Scientist: A tyrosine on a helix stands out among the cysteines and prolines of this site, on a bacterial 4Fe-4S dicluster domain-containing protein.

The target sequence is: MPKIVVQIDHCKGCGMCIDACPQKCIEEDSDVLNKLGYHPAKYKGEGCIGCGICFYTCPEPDAIIVYKKDEVA

The starting antibody Fv is: VH: QVQLVQSGAEVKKPGASVKVSCKASGYIFDGDAINWMRQAPGQGLEWMGWIIHIGGYTKYADKFQGRVTFTLDTSISTAYMELSRLRSDDTAVYYCARLKGHSTYFDYWGQGTLVTVSS VL: DVVMTQSPLSLPVTLGQPASISCRSSQSLLYSYGNRLRHWYLQKPGQSPQLLIYKVSNRASGVPDRFSGSGSGTDFTLKISRVEAEDVGVYYCMQGSQYPYTFGQGTKLEIK

Folding the sequences together gives this model.
Amino acid sequence: MPKIVVQIDHCKGCGMCIDACPQKCIEEDSDVLNKLGYHPAKYKGEGCIGCGICFYTCPEPDAIIVYKKDEVA
Amino acid sequence: QVQLVQSGAEVKKPGASVKVSCKASGYIFDGDAINWMRQAPGQGLEWMGWIIHIGGYTKYADKFQGRVTFTLDTSISTAYMELSRLRSDDTAVYYCARLKGHSTYFDYWGQGTLVTVSS
Amino acid sequence: DVVMTQSPLSLPVTLGQPASISCRSSQSLLYSYGNRLRHWYLQKPGQSPQLLIYKVSNRASGVPDRFSGSGSGTDFTLKISRVEAEDVGVYYCMQGSQYPYTFGQGTKLEIK
């Protein structure tokens, strides 16, 4: 089952992945303040299709990992 | 080494549609997006949206939502922008440009396509 | 939308003299990280825009070191240490911090 993981302390909270996700499965985690002082993005837990748009649009290449089932891209 | 080559100038009447092509040569990676901008005569640049090579997903600026369609033919490395219901204030030079993955800036631009809308 | 305001809009310069262009983003203080996603383009007469400076201060490939960028917060600046004839054109600042991406009005640099 496709999913994403946001690396909490690499995310700078710009929100571009949220706006770009065609499945709208990413939201701001307003309950978490990471070590950089930002509210990171988080996966809502469902709806990801593994398209990778969030990864490619994120200015921080280390912040998002996309899982297409049993493979890491 | 990346080149973006656009289709030639167009003259259209109000109410018509125009389709501009943008052929990429050199490497355009899966995460790269072709962005579309326009520039009215004597005016600045306006972003219209993008189409990302992986999956052909699109993002449109709200101003153009409902009038513009981006498509991609990966077999010939060509992106298209179609703008419908043209009006005189759509007269502009239309540019395609590459947005490299993980960036927010345009490193390669097409040569531009003048679209003139006049009655 | 983030409004990008350039100053001056017209910049006549004597060859060999320095030039400076400022750009201010509207209310971009909402995105302190995003203030580094500011870029500059040069559009020479009759040409398409070309990337000059990205992320405030990084020169694009092939851009001479007489071009430099700086800034923080909502204010950032492009400087040319010694203007050459090939520098004539319109300079645009751009923000890449949120959609829609937006450009400044342009600054036309001319040799006087």

Colleague: That tyrosine is target Y56, with each chain numbered sequentially rather than by an antibody scheme. The structures and binding effects here are all computed, so take them as plausible estimates, not measurements.

Scientist: What about heavy D30N, G31V and K59R together? Heavy D30 and G31 in CDR-H1 graze target Y56, and heavy K59 in CDR-H2 forms a salt bridge with target D19.

Colleague: The combination is predicted to impair binding severely, leaving no reliable model of the complex. The blame cannot be assigned to one edit.

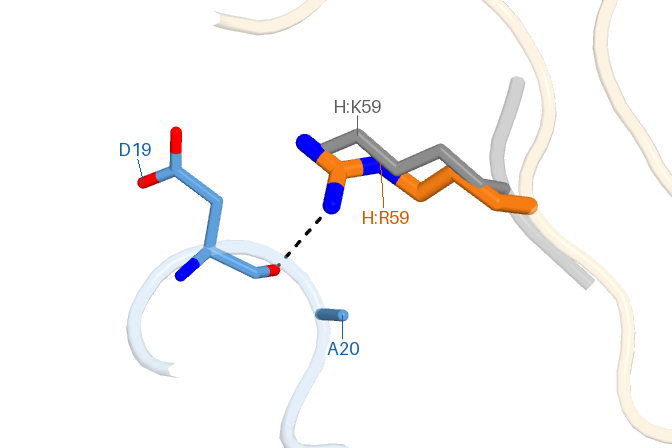
Heavy K59R is shown near target D19 and A20, with the old side chain gray, the new one orange and target residues blue. Only one of the repeated predictions is pictured each time, with dashes for its possible hydrogen bonds; only those that persist from model to model count as bonds in the text.

Scientist: And heavy F29L and H102Y with light Y33N? Heavy F29 has no stable contact. Heavy H102 in CDR-H3 lies against target F55, Y56 and P61, hydrogen bonds to the backbone of target F55 and C58, and pairs its own backbone with that of target Y56. Light Y33 in CDR-L1 touches target K12 and Y38 and hydrogen bonds to target E60.

Colleague: This variant is predicted to impair binding, and its placement is uncertain. Two well-connected residues change at once, so either could be responsible.

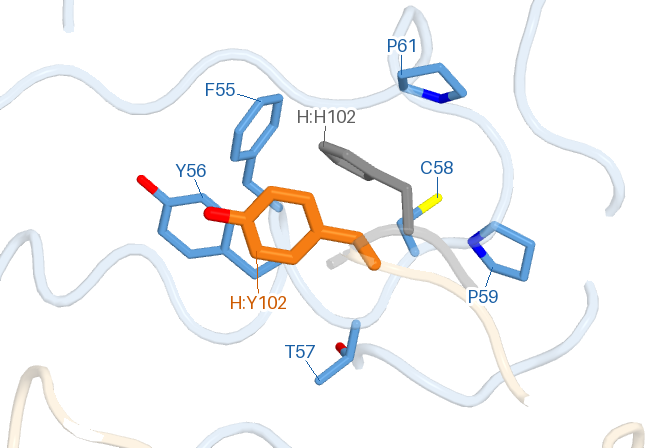
Heavy H102Y is overlaid on the earlier pose, near target F55, Y56, C58 and P61.

Scientist: What does heavy H102F do alone, at that same stretch of target backbone?

Colleague: It is predicted to impair binding, with no dependable pose. Phenylalanine keeps a flat ring but lacks histidine's nitrogens, so the side-chain hydrogen bonds probably matter.

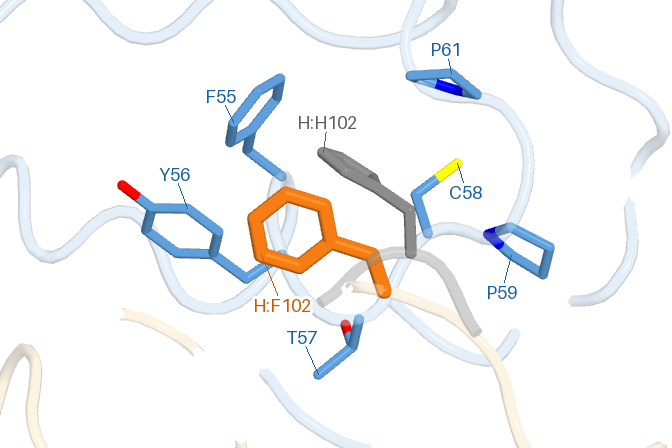
Heavy H102F is overlaid on the earlier pose, beside target F55, Y56, C58 and P61.

Scientist: Take heavy G31M, where the glycine just brushes target Y56.

Colleague: Methionine there is predicted to impair binding. No trustworthy pose emerges, but a side chain may crowd the target or disturb a loop shape that glycine allows.

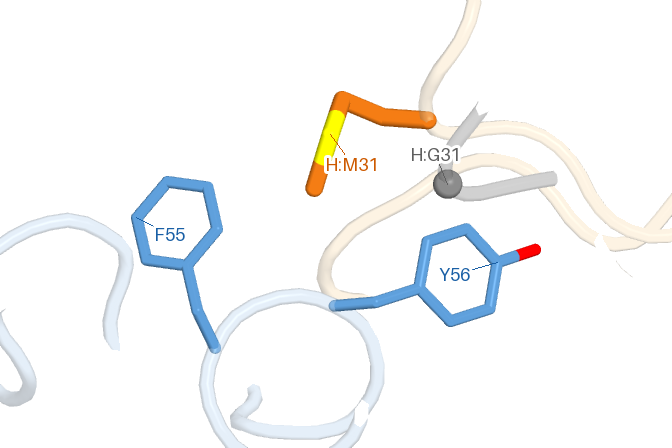
Heavy G31M is shown with target F55 and Y56.

Scientist: How does heavy L99Q fare? This CDR-H3 leucine has no consistent target contact.

Colleague: It is predicted to impair binding greatly, and the complex cannot be placed reliably. Target contacts don't explain that. Perhaps the leucine supports the loop through hydrophobic packing that polar glutamine cannot supply.

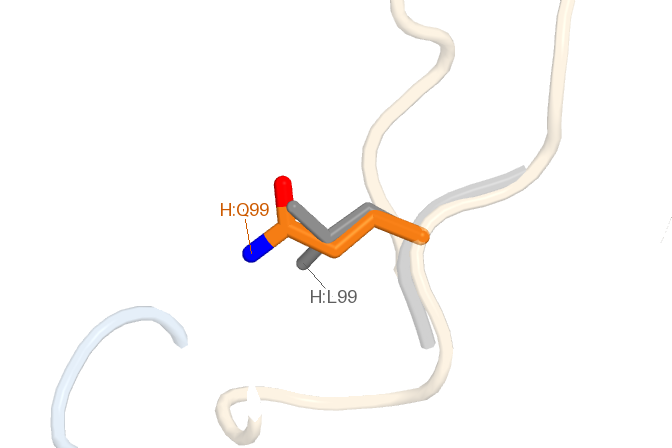
Heavy L99Q is overlaid on the earlier pose, with no target residue close enough to draw.

Scientist: In the same loop, heavy G101 skims target Y56. What about heavy G101R?

Colleague: That edit is predicted to improve binding, and the variant becomes the running best. The arginine rests against target Y56, although heavy Y57 loses contact with target P22. Its long chain and flat, charged tip probably suit the aromatic ring.

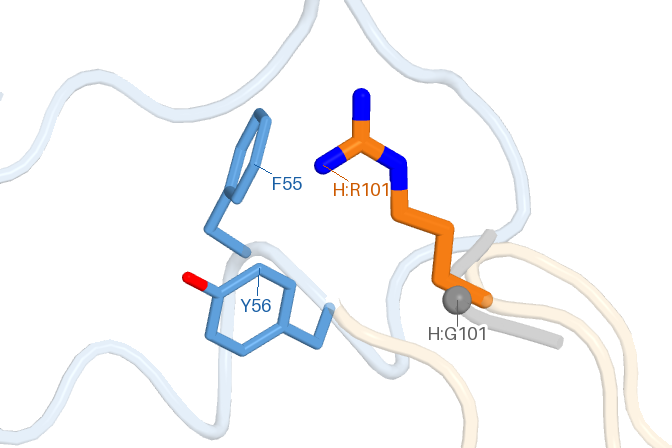
Heavy G101R is shown beside target F55 and Y56.

Scientist: On that background, consider heavy F29S, light L37Y and light S97M. Heavy F29 in CDR-H1 and light L37 in CDR-L1 lack stable contacts, while light S97 in CDR-L3 grazes target M16.

Colleague: Together they are predicted to improve binding, so all three join the running best. Light Y37 meets target P59 and hydrogen bonds to target E60. Heavy S29 still has no stable contact, and light M97 only grazes target M16. Heavy Y57 regains target P22, while light Y31 loses target G15 and light Y99 loses target A20. The tyrosine's reach is a plausible explanation, but it isn't isolated.

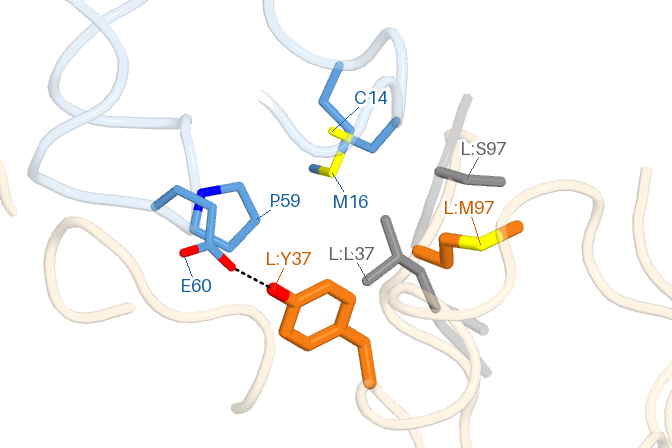
Light L37Y and S97M are shown with target C14, M16, P59 and E60.

Scientist: Light Y99 in CDR-L3 sits against target M16 and D19. What happens with light Y99R?

Colleague: It is predicted to impair binding. The arginine forms a salt bridge with target D19 and hydrogen bonds to target T57 and the backbone of target M16, while heavy W50 loses target T57. The new polar contacts, which compete with water, apparently don't repay the lost packing.

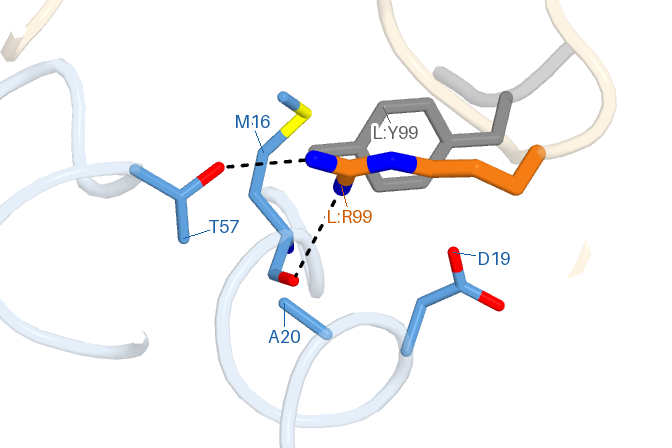
Light Y99R is shown among target M16, D19, A20 and T57.

Scientist: Suppose heavy Y57V comes with light Y33G and Y101P. Heavy Y57 in CDR-H2 covers target P22, C51 and I53. Light Y33 now touches target K12 and E60, hydrogen bonding to the latter, and light Y101 in CDR-L3 contacts target M16.

Colleague: This set is predicted to impair binding sharply. Heavy V57 keeps only target I53, light G33 merely brushes the target, and light P101 has no stable contact. Heavy K59 loses its salt bridge, and heavy W50 loses target T57. Heavy H102 and light Y31 gain contacts, but probably too little to replace three aromatic rings.

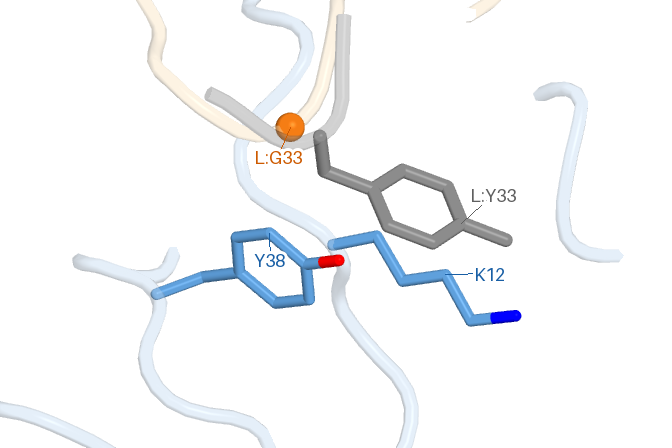
Light Y33G is shown near target K12 and Y38, with the old binder overlaid on the new pose.

Scientist: What about heavy G31L, back at the glycine that grazes target Y56?

Colleague: Leucine is predicted to impair binding severely, with no credible pose. As with methionine, limited room or a need for glycine's flexibility could be the reason.

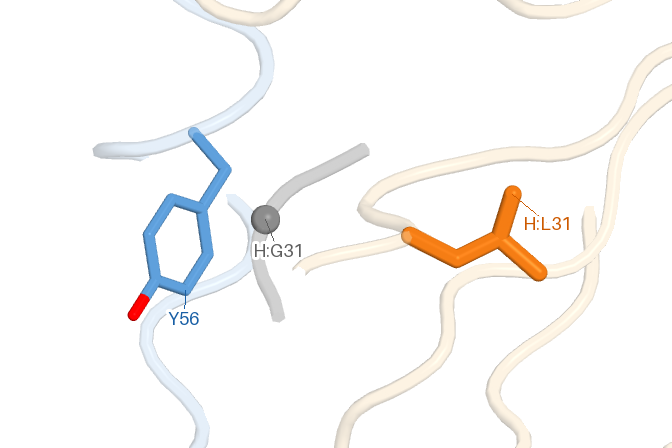
Heavy G31L is overlaid on the earlier pose, next to target Y56.

Scientist: And heavy H102V, replacing the histidine that bonds to the backbone of target F55 and C58?

Colleague: That is predicted to impair binding greatly, and the pose is unresolved. Short, branched valine presumably supplies neither the ring's packing nor its hydrogen bonds.

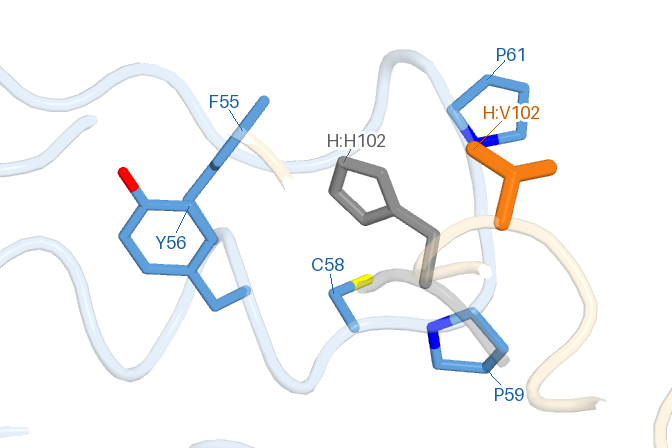
Heavy H102V is shown with target F55, Y56, C58, P59 and P61.

Scientist: Light M97 makes only glancing contact with target M16. What does light M97G do?

Colleague: Predicted binding is essentially unchanged, and the running best keeps methionine. Glycine just brushes target C14 and M16, so the methionine side chain seems to contribute little.

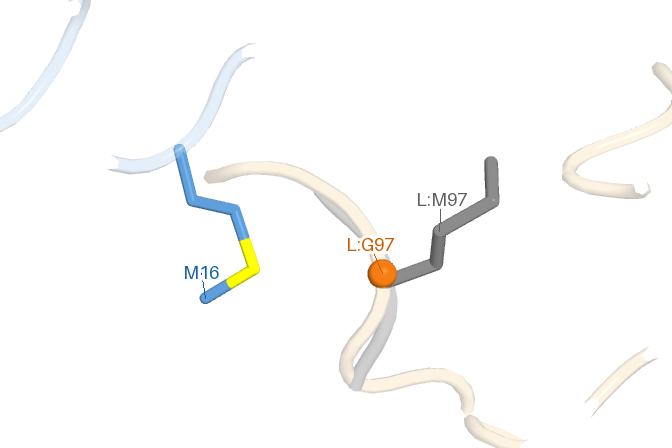
Light M97G is shown beside target M16.

Scientist: Consider heavy G31V with light Y31Q and Y37W. Heavy G31 skims target Y56, light Y31 in CDR-L1 skims target K12 and C14, and light Y37 engages target P59 and E60.

Colleague: The variant is predicted to impair binding heavily, without a reliable pose. Losing heavy G31 could suffice, judging by its single edits, so the light edits can't be assessed separately.

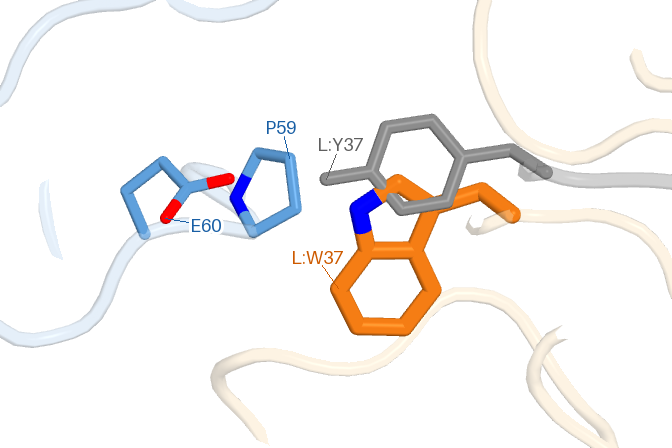
Light Y37W is shown with target P59 and E60.

Scientist: What about light Y37F alone? The tyrosine lies on target P59 and hydrogen bonds to target E60.

Colleague: It is predicted to leave binding about the same, so tyrosine stays. Phenylalanine keeps the contact with target P59 without the hydrogen bond, and light Y33 gains a bond to the backbone of target C14. The ring probably matters more than the hydroxyl.

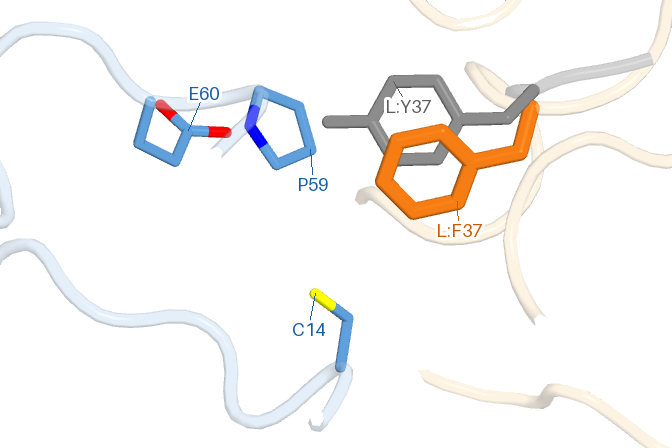
Light Y37F is shown near target C14, P59 and E60.

Scientist: How about heavy Y57T, where the tyrosine spans target P22, C51 and I53?

Colleague: This single edit is predicted to impair binding severely. Threonine, like valine earlier, reaches only target I53. A short side chain seems unable to cover this nonpolar patch.

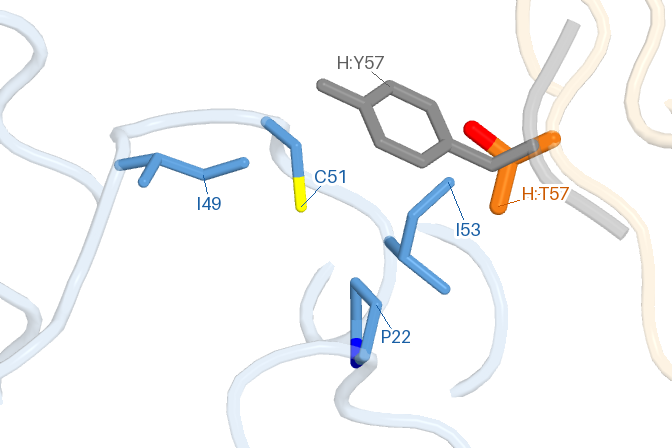
Heavy Y57T is shown with target P22, I49, C51 and I53.

Scientist: Take heavy G31Q with light S32R and Y99R. Heavy G31 grazes target Y56, light S32 in CDR-L1 grazes target Y38, and light Y99 rests on target M16 and D19.

Colleague: Together they are predicted to impair binding greatly, and the placement is unreliable. That fits the earlier results at heavy 31 and light 99, while the effect of light S32R remains unknown.

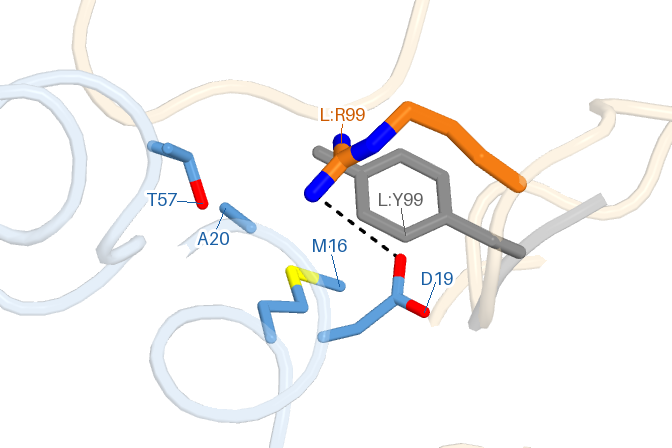
Light Y99R is shown beside target M16, D19, A20 and T57.

Scientist: Heavy A33 in CDR-H1 has no consistent target contact. What does heavy A33F do?

Colleague: It is predicted to improve binding and enters the running best. The ring lies against target Y56 and T57, probably filling space that alanine leaves empty. Heavy W50 shifts from target T57 to I53, light Y99 regains target A20, and heavy I54 loses target Y56.

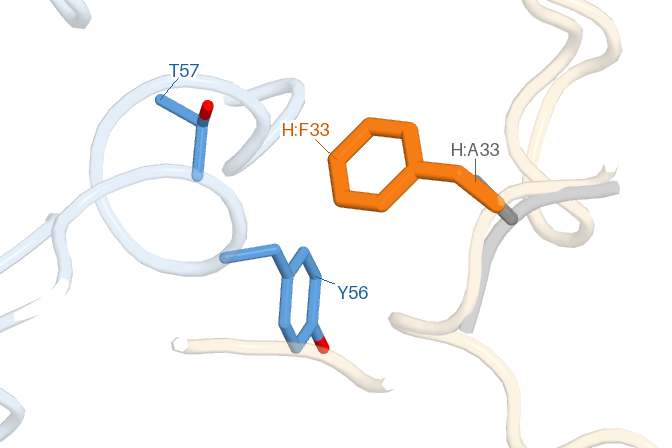
Heavy A33F is shown with target Y56 and T57.

Scientist: Which design is best overall?

Colleague: The one carrying heavy F29S, A33F and G101R with light L37Y and S97M. Together these edits are predicted to improve binding greatly over the start, and the modelled interface is confident.

Its sequence is: VH: QVQLVQSGAEVKKPGASVKVSCKASGYISDGDFINWMRQAPGQGLEWMGWIIHIGGYTKYADKFQGRVTFTLDTSISTAYMELSRLRSDDTAVYYCARLKRHSTYFDYWGQGTLVTVSS VL: DVVMTQSPLSLPVTLGQPASISCRSSQSLLYSYGNRYRHWYLQKPGQSPQLLIYKVSNRASGVPDRFSGSGSGTDFTLKISRVEAEDVGVYYCMQGMQYPYTFGQGTKLEIK

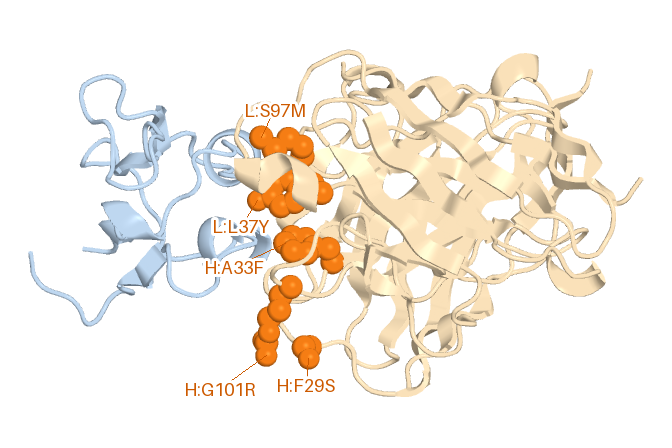
The whole final complex is shown with the target pale blue, the binder pale orange and side chains that differ from the start as orange spheres.

Scientist: So what does this target want from a binder?

Colleague: The predictions favor surrounding target Y56 with phenylalanine at heavy 33, arginine at heavy 101 and histidine at heavy 102, whose polar ring also bonds to the target backbone. They favor tyrosine at heavy 57 across target P22, C51 and I53, tyrosine at light 99 over target M16 and D19, and tyrosine or phenylalanine at light 37 against target P59. The best design also keeps the heavy K59 salt bridge and the light Y33 and Y101 rings, though no variant isolates them.

They disfavor bulky replacements for heavy G31, phenylalanine or valine at heavy 102, a short side chain at heavy 57, and trading the light Y99 ring for arginine's charge. They also favor keeping leucine over glutamine at heavy 99, even though it makes no stable contact with the target.